Antibody recognition of a CBS domain-containing protein

The target is a CBS domain-containing protein from Eubacteriales.

Target sequence: MEVWHLMSPGAVTVGPEESVARAARLMERHGVGALPVCDREGRVKGILTDRDVAVRCVALGESPEETAVGQIMSRHVLTIPPGADARQAAQFMAQGQVRRLPVVEDGVLQGVISLGDVARCQACHLETLRALEEICREGAPGEG

Starting antibody Fv, with VH and VL each numbered sequentially: VH: EVQLVESGGGLVQPGGSLRLSCAASGYTDSLLSMNWVRQAPGKGLEWMGWISSEVNIIIYADSVKGRFTFSLDTSKSTAYLQMNSLRAEDTAVYYCARRGLIFSFAYWGQGTLVTVSS VL: DIQMTQSPSSLSASVGDRVTITCKASQNIGNYLAWYQQKPGKAPKALIYSANLLHSGVPYRFSGSGSGTDFTLTISSLQPEDFATYYCQQVGPYTGTFGQGTKVEIK

Structure prediction before any mutation:
Amino acid sequence: MEVWHLMSPGAVTVGPEESVARAARLMERHGVGALPVCDREGRVKGILTDRDVAVRCVALGESPEETAVGQIMSRHVLTIPPGADARQAAQFMAQGQVRRLPVVEDGVLQGVISLGDVARCQACHLETLRALEEICREGAPGEG
Amino acid sequence: EVQLVESGGGLVQPGGSLRLSCAASGYTDSLLSMNWVRQAPGKGLEWMGWISSEVNIIIYADSVKGRFTFSLDTSKSTAYLQMNSLRAEDTAVYYCARRGLIFSFAYWGQGTLVTVSS
Amino acid sequence: DIQMTQSPSSLSASVGDRVTITCKASQNIGNYLAWYQQKPGKAPKALIYSANLLHSGVPYRFSGSGSGTDFTLTISSLQPEDFATYYCQQVGPYTGTFGQGTKVEIK
């Protein structure tokens, strides 16, 4: 099953110029631990996680209202194309220790696929289990 | 900003060949894919197909399969459309287009006219 | 193959009118539907993606609705610059089929 069949199209994103406070409110409202950071044309510039907010803004005493997402986001973003196999998405989540991947074609965000999305595909259960094991492994990064 | 410029259109006789180019600029990454769309005079838009080097897939619409070939030169940020065995019904403005959000065609060239006539 | 059927093929309207254009897919396409505006001699301009979301810079008088097989583009109050031909399109990684178009003309 291909990624684009399982992904959430038109996913919630944030711009690099927007405040960290707004990004945190979006994470809370939508129940997500990570937001793709995109420009106005949908080009992926990075990813912001709840861990980034905690470690790179709050822990340093910076104001979330005064700090731009682009100042603290991760610029190296693990992504997957929409035509890829969903099992490959689980494998990328395991490798990157993340629960969500931006689905990107030619630099432009097409959606977001989560480990939960992949789990709906019964043929992907082994890869889903392996990804969960890697994400939960000792010392894993925060939720992606 | 993203820009697409088609070139290579002109007058050609039936049975002839022509190569169109689509030069892309304004991206920070290599050109990985392109759609081709044509529009006969006074008619609607016809999607001709798509090429992607990212997933190594080429899709041709049935109307052009076997006669037309898509290619990409990523070092020049240019897509090519090779047209062979041209027919009068291939007379159209030819556009290249790239996908934006949720596969919509957000970026279009201005088009190049191909006229197939004796 | 999926067929995309627009109606009407043309319509006449006055500035300020509410204009509605429909698009029907021959199979369920979810929300993978885009709308375009094209003026004579110009390339198409993207208006709507994912059936109901506006592209950046598109006026709020444009809206899209529907899912599955039946879709609608609405212009809430037609402006002089909105006289054009409108196309729906089935989108996806391996497709790009356009409807036949709907020409909106000045009454």
């Amino acid at each position: 099953m291909e990624v684009w069949h399982l992904m959430s199209p038109g996913a919630v994103t944030v711009g690099p110029e927007e405040s960290v406070a707004r990004a945190a409110r979006l994470m809370e409202r939508h129940g997500v631990g990570a937001l793709p950071v995109c420009d106005r044309e949908g080009r992926v510039k990075g990813i912001l996680t709840d861990r980034d907010v905690a470690v790179r803004c709050v822990a340093l005493g910076e104001s979330p209202e005064e700090t731009a997402v682009g100042q603290i986001m991760s610029r190296h973003v693990l992504t997957i194309p929409p035509g890829a196999d969903a099992r490959q998405a689980a494998q990328f989540m395991a490798q990157g220790q993340v629960r969500r991947l931006p689905v990107v074609e030619d630099g432009v965000l097409q959606g977001v696929i989560s480990l939960g999305d992949v789990a709906r595909c019964q043929a992907c259960h082994l890869e889903t289990l392996r990804a969960l094991e890697e994400i939960c492994r000792e010392g894993a990064p925060g939720e992606g | 900003e993203v820009q697409l410029v088609e070139s290579g259109g002109g007058l050609v006789q039936p049975g002839g060949s022509l190569r169109l180019s689509c030069a892309a600029s304004g991206y920070t990454d290599s050109l990985l894919s392109m759609n081709w769309v044509r529009q006969a005079p006074g008619k609607g838009l016809e999607w001709m197909g798509w090429i992607s080097s990212e997933v190594n897939i080429i899709i041709y619409a049935d109307s052009v399969k076997g006669r037309f070939t898509f290619s990409l030169d990523t070092s020049k940020s240019t897509a090519y459309l090779q047209m062979n065995s041209l027919r009068a019904e291939d007379t159209a403005v030819y556009y290249c287009a790239r996908r934006g959000l949720i596969f919509s065609f957000a970026y279009w060239g201005q088009g190049t006219l191909v006229t197939v006539s004796s | 193959d999926i067929q995309m059927t627009q109606s009407p093929s043309s319509l006449s309207a006055s500035v300020g009118d509410r204009v509605t254009i429909t698009c029907k897919a021959s199979q369920n396409i979810g929300n993978y539907l885009a709308w375009y505006q094209q003026k004579p001699g110009k390339a198409p301009k993207a208006l709507i993606y994912s059936a109901n979301l506006l592209h950046s810079g598109v006026p709020y008088r444009f809206s899209g609705s529907g899912s599955g097989t039946d879709f609608t583009l609405t212009i809430s109050s037609l402006q002089p610059e909105d006289f054009a031909t409108y196309y729906c399109q089935q989108v996806g990684p391996y497709t790009g089929t356009f409807g036949q178009g709907t020409k909106v003309e000045i009454k």

Every structure and outcome here reflects how a prediction model sees the interface, not a laboratory measurement.

The first variant changes R to F at VH position 99 and Y to K at VL position 94. It should, by prediction, bind far less tightly than the starting design, which remains the template, the best design so far. In the template, VH R99 in CDR-H3 forms a salt bridge with target E105, while VL Y94 in CDR-L3 rests against target E2 and hydrogen bonds to it. The variant cannot be placed reliably on the target. Losing the salt bridge is a plausible cause, but the effects of the changes cannot be separated.

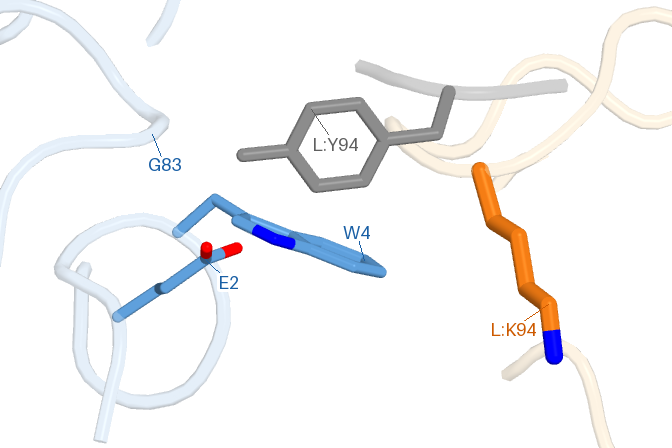
Y to K at VL position 94 is overlaid on the template's pose, with the old side chain gray, the new one orange, and target E2, W4 and G83 blue. The close-ups each come from a single predicted structure, whose polar contacts are dashed; the text goes by what most predictions agree on, which may be fewer bonds.

Introduce Y to V at VL position 32 and what you get is a steep decline in predicted binding. This CDR-L1 tyrosine lies against target W4 and hydrogen bonds to its backbone. Valine is short and has no hydroxyl, so it probably cannot fill that role, though no dependable complex emerges to show this.

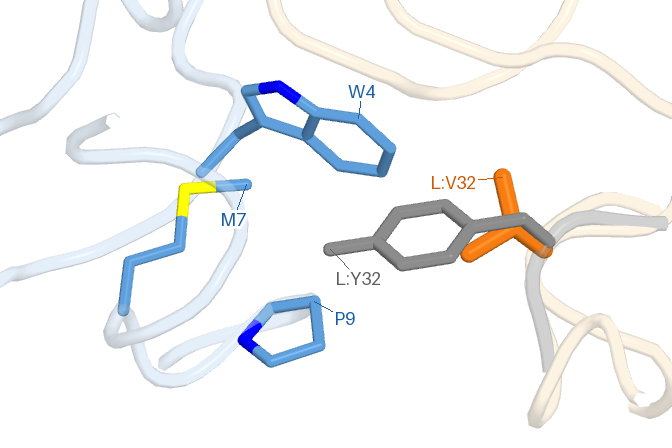
Y to V at VL position 32 is overlaid on the template's pose beside target W4, M7 and P9.

If R to K at VH position 98 and F to Y at VH position 103 are introduced, the computed verdict is severe impairment. Both sit in CDR-H3, where the arginine pairs with target D106 and the phenylalanine nestles among target M7, P82 and Q110. The variant's binding mode is uncertain. Lysine keeps the charge without arginine's flat, forked tip, and tyrosine adds a hydroxyl that needs room and a partner, so either conservative change could be responsible.

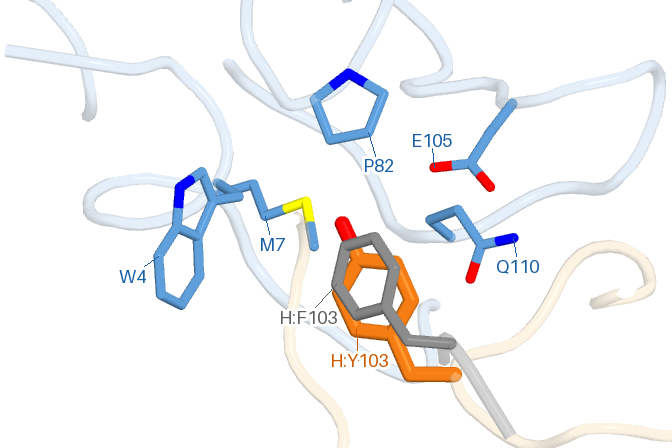
F to Y at VH position 103 is overlaid on the template's pose near target M7, P82 and Q110.

The variant with only R to N at VH position 98 is expected to bind far less tightly than the template. Short, neutral asparagine cannot reproduce the salt bridge to target D106, and the antibody finds no convincing placement. This isolated change suggests that the charge pair is an anchor.

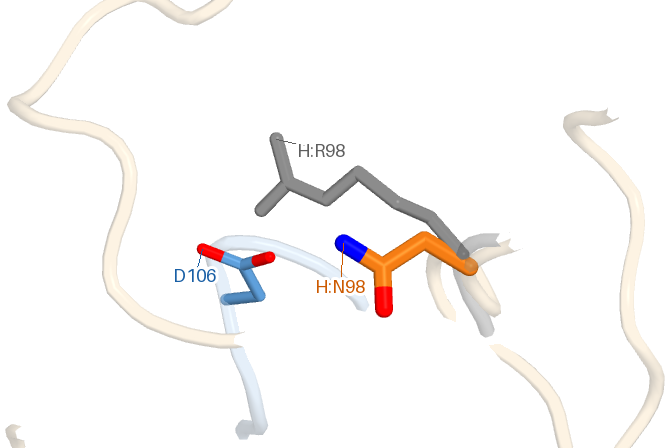
R to N at VH position 98 is overlaid on the template's pose beside target D106.

Introduce Y to F at VH position 107 and there is no appreciable shift in predicted binding. Either ring at this CDR-H3 position leans on target E41, so the hydroxyl appears dispensable in this setting. The template keeps its tyrosine.

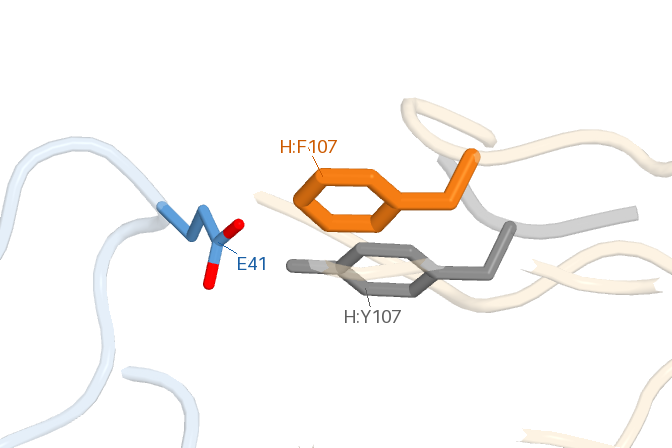
Y to F at VH position 107 is shown beside target E41.

If I to Q at VH position 102 is introduced, the predicted result is a large improvement, and this variant becomes the template. Isoleucine, in CDR-H3, touches target P9, G10 and Q110, with a hydrogen bond from its main chain to Q110. Glutamine preserves that bond and the P9 contact while adding hydrogen bonds to the backbone of target P9 and Q110. Its amide probably satisfies polar groups that a hydrocarbon can only cover. Elsewhere, VH L101 settles against target E41, and VL Y32 loses its hydrogen bond to target W4, which is evidently not essential here.

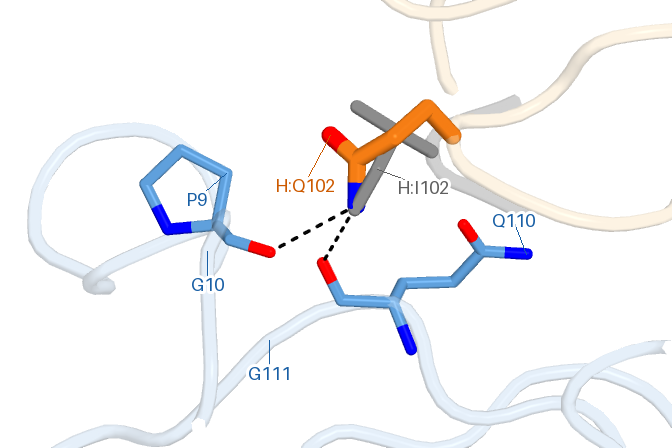
I to Q at VH position 102 is shown with target P9, G10, Q110 and G111.

The variant combining V to T at VH position 55 with Q to L at VH position 102 is predicted to bind less tightly than the template. In CDR-H2, valine touches target P81, whereas threonine makes no lasting contact here. Leucine restores the contacts that isoleucine had and gives up glutamine's side-chain hydrogen bonds. That fits a preference for an amide at VH position 102, although the threonine may share the blame.

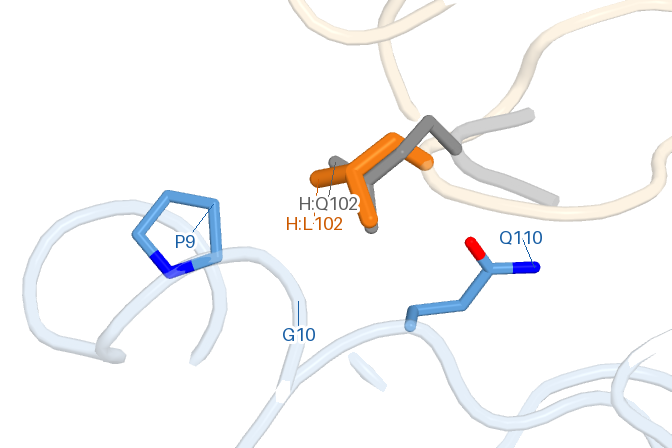
Q to L at VH position 102 is shown with target P9, G10 and Q110.

Introduce V to T at VH position 55 together with I to K at VH position 57 and modelled binding improves, so both changes enter the template. Threonine now contacts target G83 as well as P81. Its CDR-H2 neighbour, which as isoleucine has no steady partner, forms a salt bridge with target E2 and a hydrogen bond to the backbone of target G83. A close approach between the positive charges of VH R98 and target R43 also disappears. Lysine's reach and charge offer an attractive explanation, but neither change is tested alone.

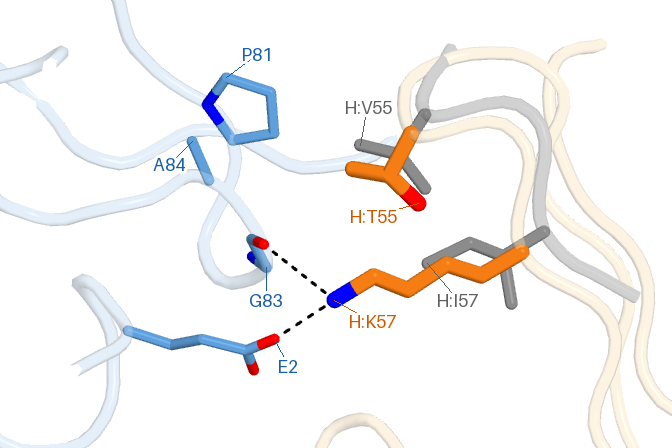
V to T at VH position 55 and I to K at VH position 57 are shown with target E2, P81, G83 and A84.

If F to L at VH position 103 is introduced, the verdict for predicted binding is a large loss. Leucine retains target Q110 and touches target E105, but leaves M7 and P82. New contacts appear elsewhere, including VL P93 against target P82, while VH K57 loses its salt bridge and VH L32 its main-chain hydrogen bond to target D106. Hydrophobicity alone seems insufficient, and the broad ring may help seat the surrounding loops.

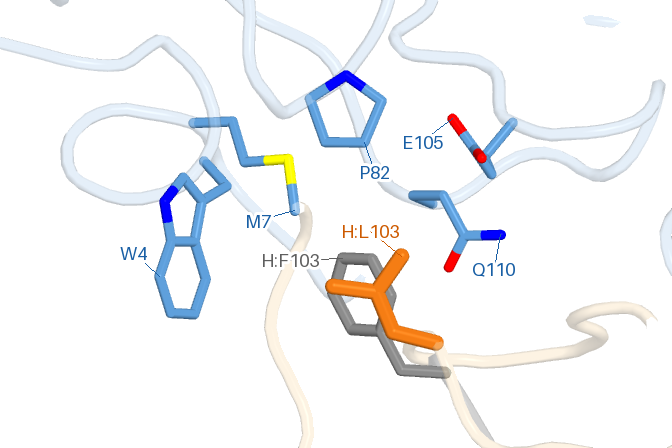
F to L at VH position 103 is shown with target M7, P82, E105 and Q110.

The variant with T to L at VH position 55 is expected to bind about as well as the template. Both side chains lie against target P81 and G83, suggesting that this spot accepts polar and nonpolar groups alike. VH Y107 picks up contact with target E41 without evident benefit, and threonine stays.

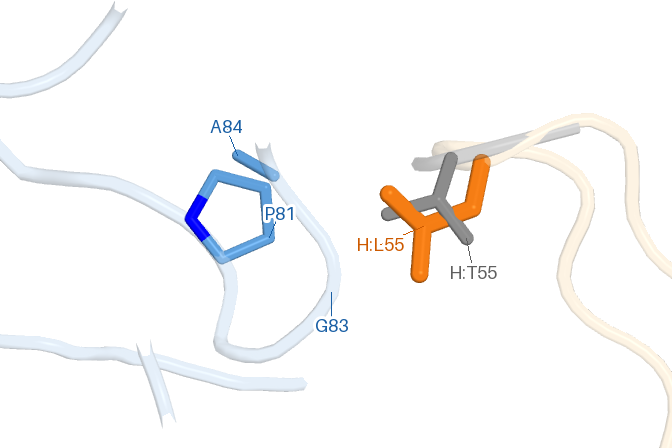
T to L at VH position 55 is shown with target P81, G83 and A84.

Introduce R to H at VH position 98 and Y to N at VL position 94 and computed binding falls sharply. Histidine still touches target D106, but a hydrogen bond replaces the salt bridge. Asparagine hydrogen bonds to target E2 without the packing that tyrosine supplies. Keeping polar links to the same partners is apparently not enough, though which loss matters more is unresolved.

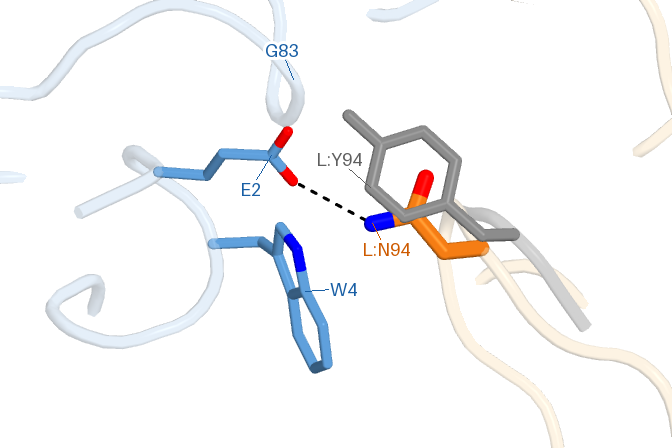
Y to N at VL position 94 is shown with target E2, W4 and G83.

If M to A at VH position 34 is introduced, the prediction is improved binding, and alanine joins the template. Neither residue at this CDR-H1 position makes sustained contact with the target. VH W50 gains packing against target E105, while VH S33 loses its hydrogen bond to target D106. A smaller side chain may let its neighbours resettle, but the contacts do not clearly explain the gain.

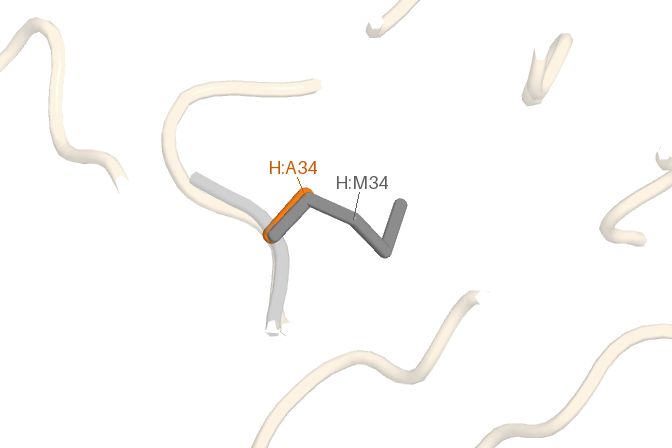
M to A at VH position 34 is shown with no target residue near enough to draw.

The variant with Y to W at VH position 27 and F to G at VH position 103 is modelled as binding far less tightly than the template. Neither ring at the CDR-H1 position engages the target steadily. Glycine keeps the main-chain hydrogen bond to target Q110 but gives up all of phenylalanine's packing, and the main chain of VH Q102 trades its bond to target Q110 for one to L109. The missing ring is the likelier cause, although an indirect effect of tryptophan cannot be excluded.

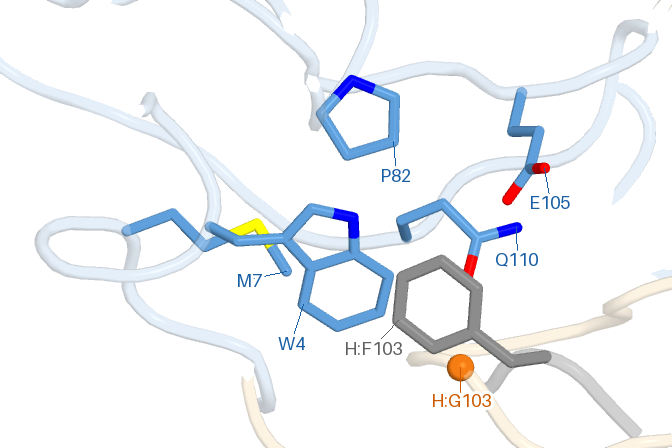
F to G at VH position 103 is shown with target M7, P82 and Q110.

Introduce L to S at VH position 101 and what follows is a large decline in predicted binding. This CDR-H3 leucine covers target E41 and G42, whereas serine only grazes target Q110. VH S33 and VH W50 also lose their hydrogen bonds to target E105, and the return of bonds from VH S33 to target D106 and from VL Y32 to target W4 does not compensate. Leucine's bulk probably braces CDR-H3 against the target loop.

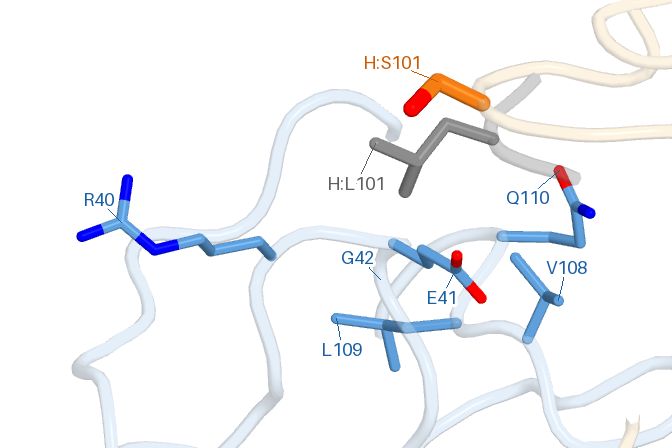
L to S at VH position 101 is shown with target E41, G42, V108 and Q110.

If F to Q at VH position 103 is introduced, binding is predicted to be greatly impaired. The ring that lies against target M7, P82 and Q110 is gone, and no trustworthy arrangement of the complex results. The amide that helps at VH position 102 seems a poor match one residue along, where the methionine and proline partners are nonpolar.

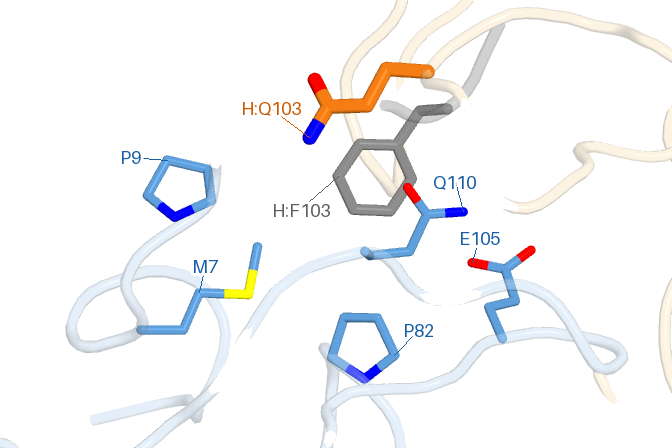
F to Q at VH position 103 is overlaid on the template's pose near target M7, P82 and Q110.

The best design overall carries M to A at position 34, V to T at position 55, I to K at position 57 and I to Q at position 102, all in VH. Its interface is modelled with confidence, and its predicted binding is far better than that of the starting design.

Final sequence: VH: EVQLVESGGGLVQPGGSLRLSCAASGYTDSLLSANWVRQAPGKGLEWMGWISSETNKIIYADSVKGRFTFSLDTSKSTAYLQMNSLRAEDTAVYYCARRGLQFSFAYWGQGTLVTVSS VL: DIQMTQSPSSLSASVGDRVTITCKASQNIGNYLAWYQQKPGKAPKALIYSANLLHSGVPYRFSGSGSGTDFTLTISSLQPEDFATYYCQQVGPYTGTFGQGTKVEIK

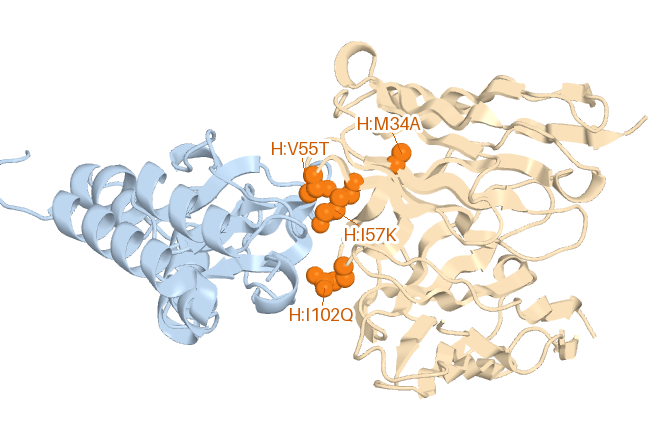
The final complex shows the target in pale blue, the antibody in pale orange, and the side chains that differ from the start as orange spheres.

The predictions favor an interface centred on CDR-H3. Arginines at VH positions 98 and 99 pair with target D106 and E105, with firmer evidence for VH R98, even though it again lies near target R43 in the final complex. VH position 101 calls for leucine's bulk against target E41 and G42, VH position 102 for an amide that reaches the backbone of target P9 and Q110, and VH position 103 for phenylalanine against target M7 and P82.

Around this core, the predictions support keeping tyrosine at VL position 32 and, for unclear reasons, using alanine at VH position 34. VH K57 and VL Y94 appear to suit target E2, though both are judged only through paired changes. There is some latitude at VH position 55, for threonine or leucine, and at VH position 107, for tyrosine or phenylalanine. The changes to avoid are those that remove the central positive charges, shrink VH L101 or VL Y32, return VH Q102 to a hydrocarbon, or replace VH F103, even with another hydrophobic residue such as leucine.